Designing an antibody against a Microbacterium helix-turn-helix protein

One aspartate stands out at this site: it sits in a tight run of charged residues, and three side chains of the starting antibody converge on it. It belongs to our target, an HTH cro/C1-type domain-containing protein from Microbacterium. All structures and binding outcomes here come from computation, and none has been measured.

Target: MADAVRSALAASGHTERWLAARASLDRDDLRDKLALRTDFTVTDLADIAVALGIPIASLFPQSSGDVSRASDHQR

Starting antibody Fv: VH: QVQLVQSGAEVKKPGASVKVSCKASGYTFTDYYSHWVRQAPGQGLEWMGYIYAKDGKTEYNQKFKDRVTMTRDTSTSTVYMELSSLRSEDTAVYYCARGFFSKFSFRYWGQGTLVTVSS VL: DVVMTQSPLSLPVTLGQPASISCRSSQSLLFFLGLNRVHWFQQRPGQSPRRLIYKNSNRSSGVPDRFSGSGSGTDFTLKISRVEAEDVGVYYCSQNLENTSTFGGGTKVEIK

Here is the predicted structure of the unmutated complex.
Amino acid sequence: MADAVRSALAASGHTERWLAARASLDRDDLRDKLALRTDFTVTDLADIAVALGIPIASLFPQSSGDVSRASDHQR
Amino acid sequence: QVQLVQSGAEVKKPGASVKVSCKASGYTFTDYYSHWVRQAPGQGLEWMGYIYAKDGKTEYNQKFKDRVTMTRDTSTSTVYMELSSLRSEDTAVYYCARGFFSKFSFRYWGQGTLVTVSS
Amino acid sequence: DVVMTQSPLSLPVTLGQPASISCRSSQSLLFFLGLNRVHWFQQRPGQSPRRLIYKNSNRSSGVPDRFSGSGSGTDFTLKISRVEAEDVGVYYCSQNLENTSTFGGGTKVEIK
């Protein structure tokens, strides 16, 4: 989840400060989640998705065996 | 690292005023809200109000609205809470706490300031 | 204003056993974006309050996973799955609907 959030934030061009404000998170609380010190909850992902204007489903991680890596990986 | 360091204990007589300070460090002071929360001996926590450091706008608990004034000095990164017309029931530990745009995150707290009001 | 009613007032527990603290709000705290949520605080004897849980179920950094928060609407719960000696103290819930904040009356956790 943290990777999906980082990727979505990077694509948006917004700062972590901006996202924390819009998602009703303390700036240091968001930083903790992005640094993998704490987890994202479903409520966090909902708030972030609304803030970024994206579907919440896009914030759920792909499987660890990623299909794109897997299609190349059958070596 | 974020720190909130409060002024020392105060002893006051009824009818006086007290002004407690809270000096912030480790963050961009003007980006945050500062709250005051008090705790009478053996009692629970009571939110008194907040001030936004950038513009000095305040919101007060209606219980204290006529007696409390919160101010800040951005050059020293310090917030103040002044409580006037003190009564014995104002005896409490007064805490400052930090908020963000969510306002009420309360992630960081000062060490507390005991204010004793006695005749 | 929103009133937060905590129960029980005092909670004696046996070490290693679960504990559950209830907080009830006088209004629904379900809120769209911008997002008044229940928070939970621990105050150990002689210390400042420490935030444990924010926005219903988020553990603060450094808080053990034996602490969990849940609930919605008007009913909220803090659970300690296995009480440790260091968990002695007073626990408070809070809410922040309408640009104000109120705390529950507190629940004193003590070892029996």
């Amino acid at each position: 989840m943290a990777d999906a959030v980082r990727s979505a934030l990077a694509a948006s061009g917004h700062t972590e400060r901006w996202l924390a404000a819009r998602a009703s998170l303390d700036r240091d609380d968001l930083r903790d989640k992005l640094a993998l010190r704490t987890d994202f909850t479903v409520t966090d992902l909902a708030d972030i998705a609304v803030a970024l204007g994206i579907p919440i489903a896009s914030l759920f991680p792909q499987s660890s065996g990623d299909v794109s890596r897997a299609s190349d990986h059958q070596r | 690292q974020v720190q909130l360091v409060q002024s020392g204990a105060e002893v006051k007589k009824p009818g006086a005023s007290v002004k407690v300070s809270c000096k912030a460090s480790g963050y961009t002071f003007t980006d945050y809200y500062s709250h005051w929360v008090r705790q009478a001996p053996g009692q629970g926590l009571e939110w008194m109000g907040y001030i936004y450091a950038k513009d000095g706008k305040t919101e007060y608990n209606q219980k204290f609205k006529d007696r409390v004034t919160m101010t800040r000095d951005t050059s020293t990164s310090t917030v103040y809470m002044e409580l006037s017309s003190l009564r014995s029931e104002d005896t409490a530990v007064y805490y400052c706490a930090r908020g963000f745009f969510s306002k009420f995150s309360f992630r960081y707290w000062g060490q507390g300031t005991l204010v004793t009001v006695s005749s | 204003d929103v009133v937060m009613t905590q129960s029980p007032l005092s909670l004696p527990v046996t070490l290693g056993q679960p504990a559950s603290i209830s907080c009830r709000s006088s209004q629904s705290l379900l809120f769209f974006l911008g997002l008044n949520r229940v928070h939970w605080f621990q105050q150990r004897p002689g210390q400042s309050p420490r935030r444990l849980i924010y926005k219903n179920s988020n553990r603060s950094s450094g808080v053990p996973d034996r602490f969990s928060g849940s609930g919605s609407g008007t009913d909220f719960t803090l659970k300690i799955s296995r009480v440790e000696a260091e968990d002695v103290g007073v626990y408070y819930c809070s809410q922040n609907l309408e640009n104000t904040s109120t705390f529950g009356g507190g629940t004193k956790v003590e070892i029996k």

Numbering runs sequentially along each chain. That aspartate is target D28, part of an acidic stretch with D26, D29 and D32 that faces mainly CDR-H3. Target R17 and R27 form a basic patch opposite CDR-H1, while the light chain reaches a helix carrying target D44 and D47. Each variant is made from the incumbent, the best design so far, and compared with it.

1. Q: Can I order heavy-chain D31N + light-chain S60P without worrying about losing binding? A: No, predicted binding drops sharply. In CDR-H1, D31 forms salt bridges with target R17 and R27, while S60 in CDR-L2 only grazes target T38. The variant cannot be placed reliably on the target. Asparagine keeps aspartate's size but lacks its charge, a plausible cause, although the proline could also disturb its loop.

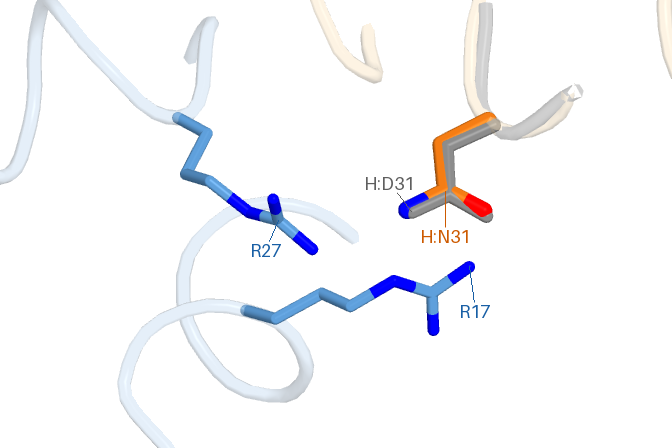
Heavy-chain D31N near target R17 and R27, with the old side chain gray, the new one orange and target residues blue. Each close-up shows one of several predicted models, with close polar atoms joined by dashes; some don't hold up in repeat predictions, and the text doesn't count them.

2. Q: Assuming heavy-chain F101D + light-chain L35N were built, would it beat the incumbent at binding? A: Most likely yes, according to the prediction. Position 101 in CDR-H3 rests against target A21 as either residue. In CDR-L1, L35 merely leans on target D47, whereas N35 hydrogen-bonds to it and touches T43. Heavy-chain D31 also gains packing against target R17, and light-chain L33 against target A46. An amide suits a carboxylate better than leucine does, but either mutation could supply the gain. Both are carried forward.

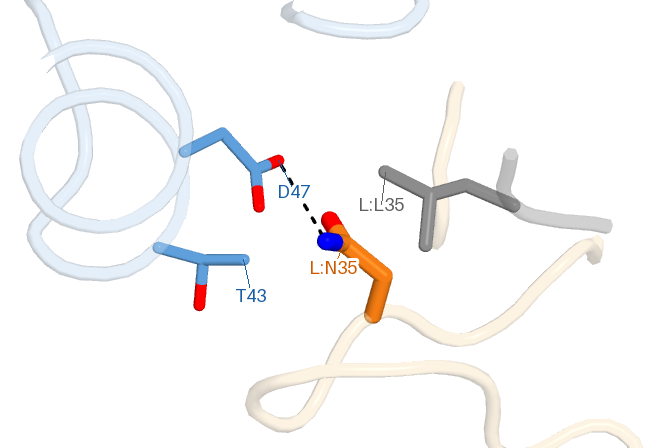
Light-chain L35N beside target T43 and D47.

3. Q: If we swap in heavy-chain D31I + light-chain Y54S, does the binder hold on any differently? A: Yes, its predicted hold is far weaker. Isoleucine cannot replace the salt bridges from D31 to target R17 and R27, and serine removes the framework ring lying against target D29. No dependable pose emerges, and either loss could be responsible.

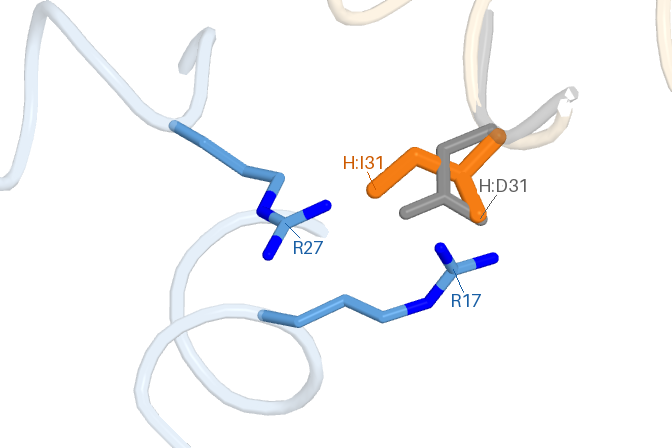
Heavy-chain D31I near target R17 and R27.

4. Q: True or false: heavy-chain K103H makes the antibody a weaker binder. A: False, it is predicted to become stronger. K103 in CDR-H3 has no lasting contact with the target, but H103 settles against the target's loop residues S24 and L25. A compact ring probably fits this surface better than a long, flexible lysine. This mutation acts alone, so it earns the credit and joins the incumbent.

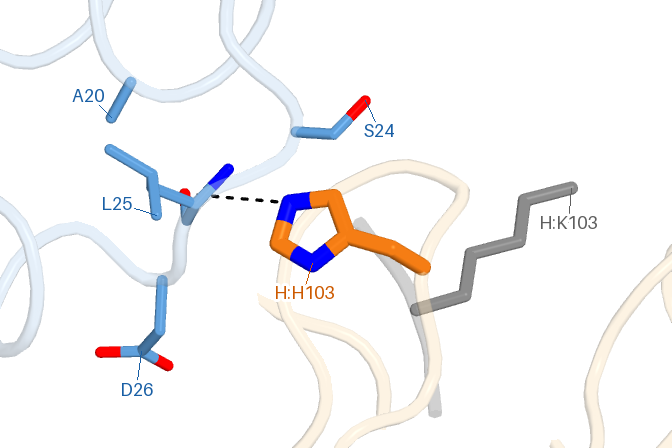
Heavy-chain K103H among target A20, S24, L25 and D26.

5. Q: Does heavy-chain Y32E impair binding? A: Yes, modelled binding is severely impaired. Y32 in CDR-H1 lies against target R27, and with glutamate there is no trustworthy pose. An acid might seem a natural partner for arginine, but it gives up the ring's broad surface and brings negative charge near target D26, which may explain the loss.

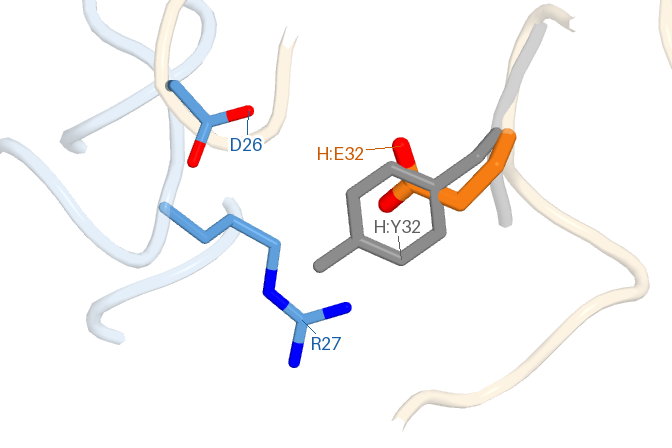
Heavy-chain Y32E near target D26 and R27.

6. Q: Can I order heavy-chain R107N + light-chain L33M and expect to keep binding? A: No, expect a steep fall. R107 in CDR-H3 rests on target D28 and forms salt bridges with D29 and D32, while L33 in CDR-L1 touches target D47 and V50. The variant has no settled pose. Leucine to methionine is a mild change, so the lost positive charge is the likelier cause, though it is not tested alone.

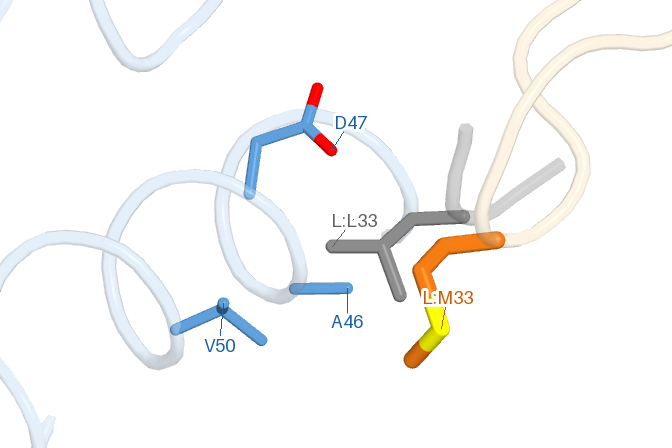
Light-chain L33M near target A46, D47 and V50.

7. Q: Would heavy-chain F100S + light-chain N35L, if built, outdo the incumbent? A: Probably not; it is predicted to fall short. F100 in CDR-H3 spreads across target R17, A20, A21, D26 and R27, whereas serine only brushes L25 and D26. Restoring leucine at light-chain 35 gives up the hydrogen bond to target D47 and the contact with T43. Heavy-chain R107 picks up packing against target D26, apparently too little to compensate.

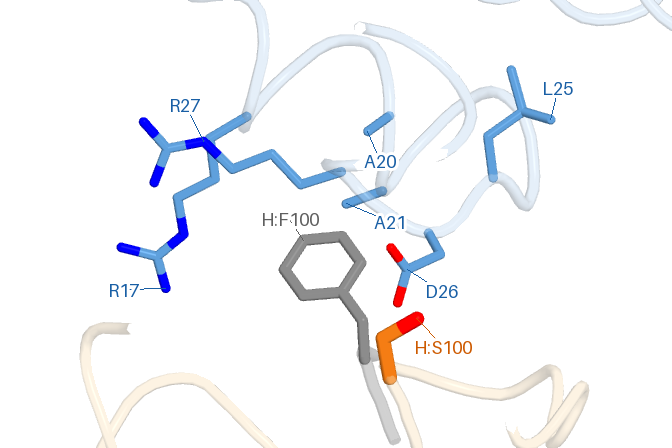
Heavy-chain F100S among target R17, A20, A21, L25, D26 and R27.

8. Q: With light-chain F32W + L33F swapped in, does the grip on the target change? A: Not really; the prediction is much as before. In CDR-L1, position 32 trades packing on target V50 for a glancing touch of D47, while position 33 keeps V50 and loses D47. Heavy-chain H103 adds contact with target D26. Larger rings seem tolerated here but bring no net gain, so the incumbent stays.

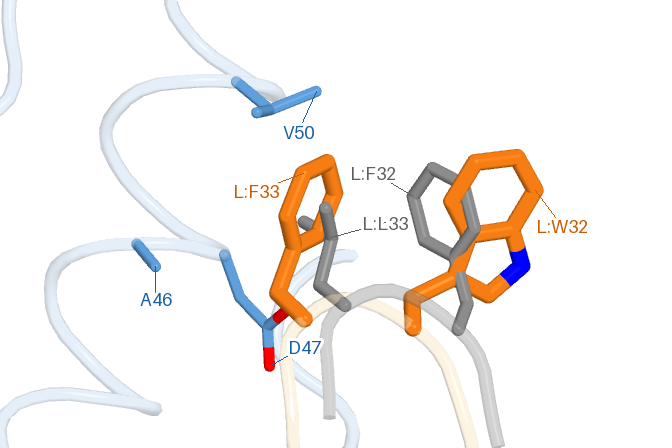
Light-chain F32W + L33F near target A46, D47 and V50.

9. Q: True or false: heavy-chain Y108D + light-chain Y54E weakens binding. A: True, and the predicted loss is large. Y108 in CDR-H3 hydrogen-bonds to and rests on target D28, while Y54 covers target D29. The variant finds no convincing pose. Both mutations replace a ring with an acid next to a target aspartate, so repulsion and lost packing may each contribute.

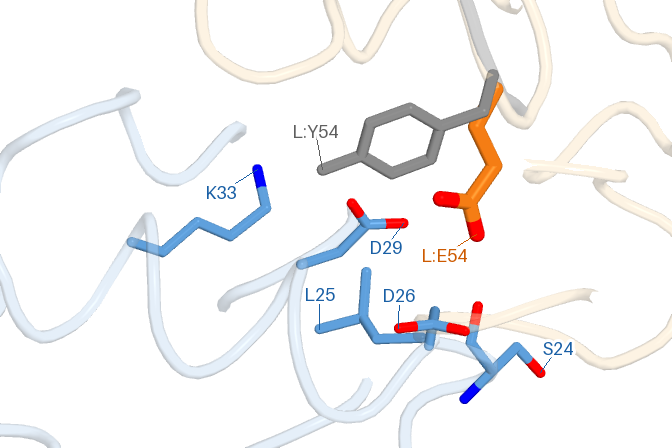
Light-chain Y54E near target S24, L25, D26, D29 and K33.

10. Q: Does light-chain F32L + Y54G hurt binding? A: Yes, computed binding suffers badly. F32 contacts target V50 and Y54 contacts target D29; without these rings, the pose becomes uncertain. Glycine leaves no side chain at all. Three different replacements of Y54 now accompany large losses, which suggests that it matters, though each comes with a second mutation.

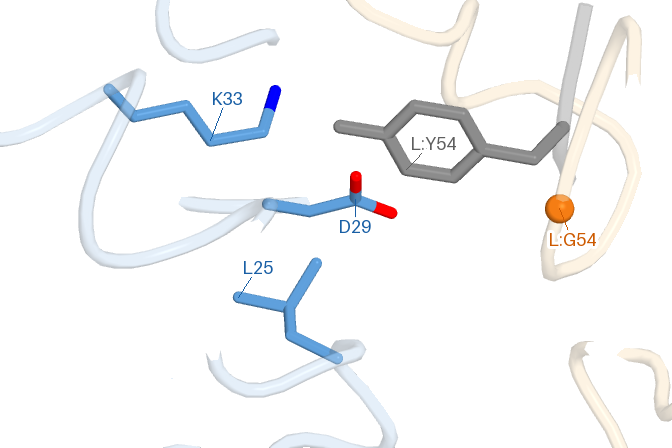
Light-chain F32L + Y54G, shown at position 54 near target L25, D29 and K33.

11. Q: Can I order heavy-chain R98N with no worry about binding? A: No, binding is predicted to plunge. R98, at the base of CDR-H3, forms salt bridges with both target D26 and D28. Asparagine is shorter and neutral, and the variant yields no reliable pose. This single mutation shows that the design depends on R98, presumably for its charge and reach.

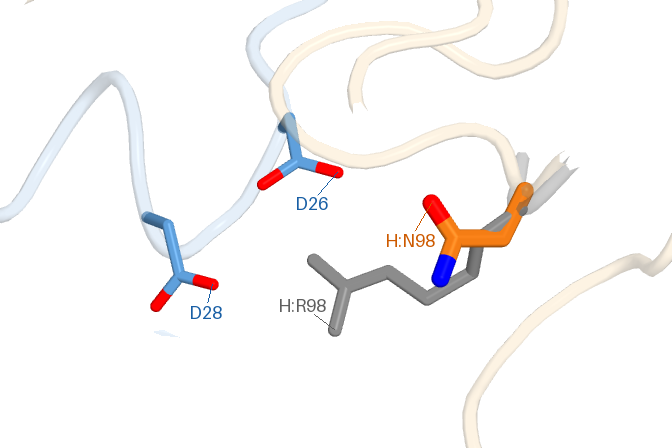
Heavy-chain R98N near target D26 and D28.

12. Q: Assuming light-chain L33S + S61I were built, would it bind better than the incumbent? A: Most likely yes, on the prediction. S33 gives up leucine's contact with target V50 but sits against A46 and D47, hydrogen-bonding to the latter. In CDR-L2, S61 only skims target D32, R37 and T38, whereas the bulkier I61 packs against R37 and T38. Either the hydrogen bond or the fuller packing could explain the gain, and both mutations are kept.

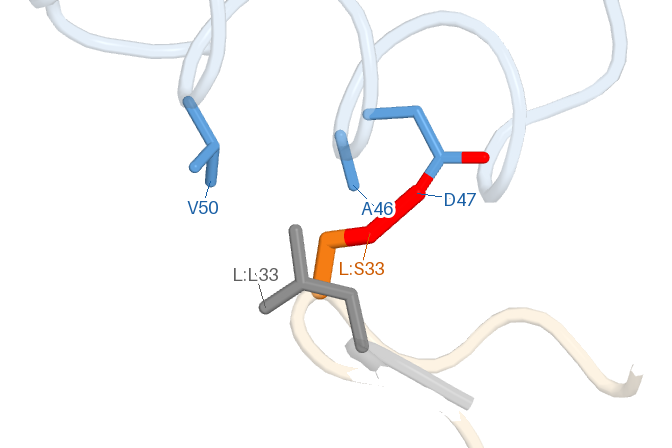
Light-chain L33S beside target A46, D47 and V50.

13. Q: If we swap in light-chain S57T, does the binder hold on differently? A: Not really; its modelled hold is about the same. S57 in CDR-L2 grazes target T41 and T43, and threonine grazes only T41. Light-chain K55 loses its packing on target L25 at no evident cost. Position 57 seems too peripheral for an extra methyl to matter, and the incumbent stands.

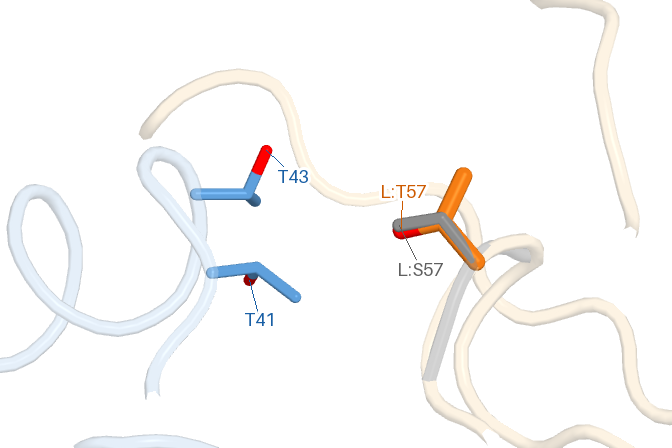
Light-chain S57T near target T41 and T43.

14. Q: True or false: light-chain S33W + S57D makes a weaker binder. A: False; predicted binding barely shifts. W33 exchanges serine's contacts with target A46 and D47, hydrogen bond included, for packing on V50. D57 just brushes target T41. The new packing may offset the lost bond, or that bond may contribute little. Neither mutation is adopted.

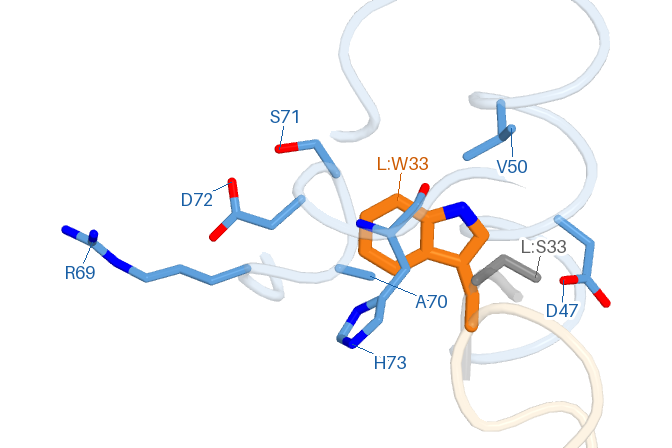
Light-chain S33W with target D47, V50 and the stretch from R69 to H73.

15. Q: Does heavy-chain F100I + D101G impair binding? A: Yes, the predicted damage is severe. F100 covers target R17, A20, A21, D26 and R27, and D101 touches A21. No credible pose remains. Branched isoleucine may be a poor substitute for the flat ring, and glycine may loosen CDR-H3, but their effects cannot be separated.

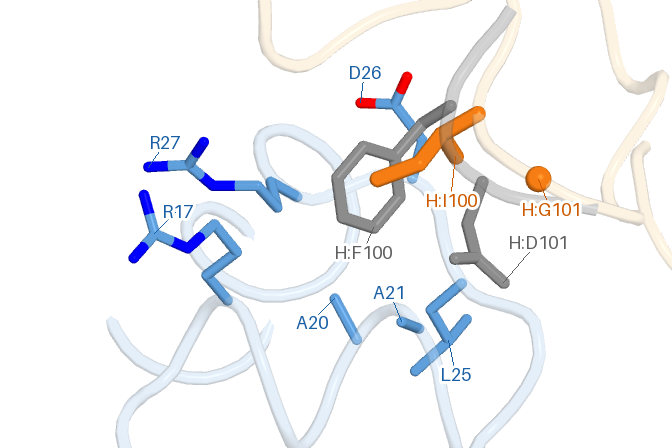
Heavy-chain F100I + D101G among target R17, A20, A21, L25, D26 and R27.

The best design overall is variant 12, carrying heavy-chain F101D + K103H and light-chain L33S + L35N + S61I. It is predicted to bind far better than the start, with a confidently modelled interface.

Final design: VH: QVQLVQSGAEVKKPGASVKVSCKASGYTFTDYYSHWVRQAPGQGLEWMGYIYAKDGKTEYNQKFKDRVTMTRDTSTSTVYMELSSLRSEDTAVYYCARGFDSHFSFRYWGQGTLVTVSS VL: DVVMTQSPLSLPVTLGQPASISCRSSQSLLFFSGNNRVHWFQQRPGQSPRRLIYKNSNRSIGVPDRFSGSGSGTDFTLKISRVEAEDVGVYYCSQNLENTSTFGGGTKVEIK

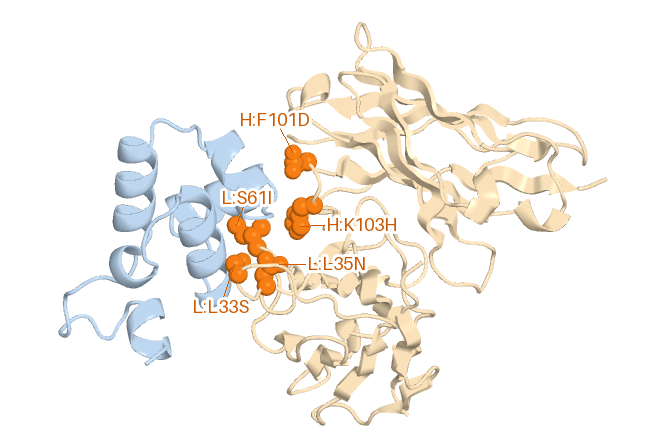
The final complex, with the target pale blue, the binder pale orange and side chains that differ from the start as orange spheres.

What does this target want? The predictions favor matched charges. Heavy-chain R98 and R107 meet target D26, D28, D29 and D32, and heavy-chain D31 meets target R17 and R27. Light-chain R51 and K55, never varied, add salt bridges to target D29 and to D44 and D47, respectively.

They also favor rings around those charges: heavy-chain Y32 on target R27, heavy-chain F100 across target A20, A21 and their neighbors, heavy-chain H103 on target S24 and L25, heavy-chain Y108 on target D28, and light-chain Y54 on target D29. The evidence is cleanest for heavy-chain Y32, R98 and H103, each isolated by a single mutation.

Toward the edges, the favored design has a hydrogen-bond donor at light-chain 35 facing target D47 and a larger hydrophobic side chain at light-chain 61 against target R37 and T38. Light-chain 33 and 57 appear to accept a range of residues. The predictions argue against neutralizing the salt bridges, shrinking the central rings, or replacing those rings with acids beside the target's aspartates.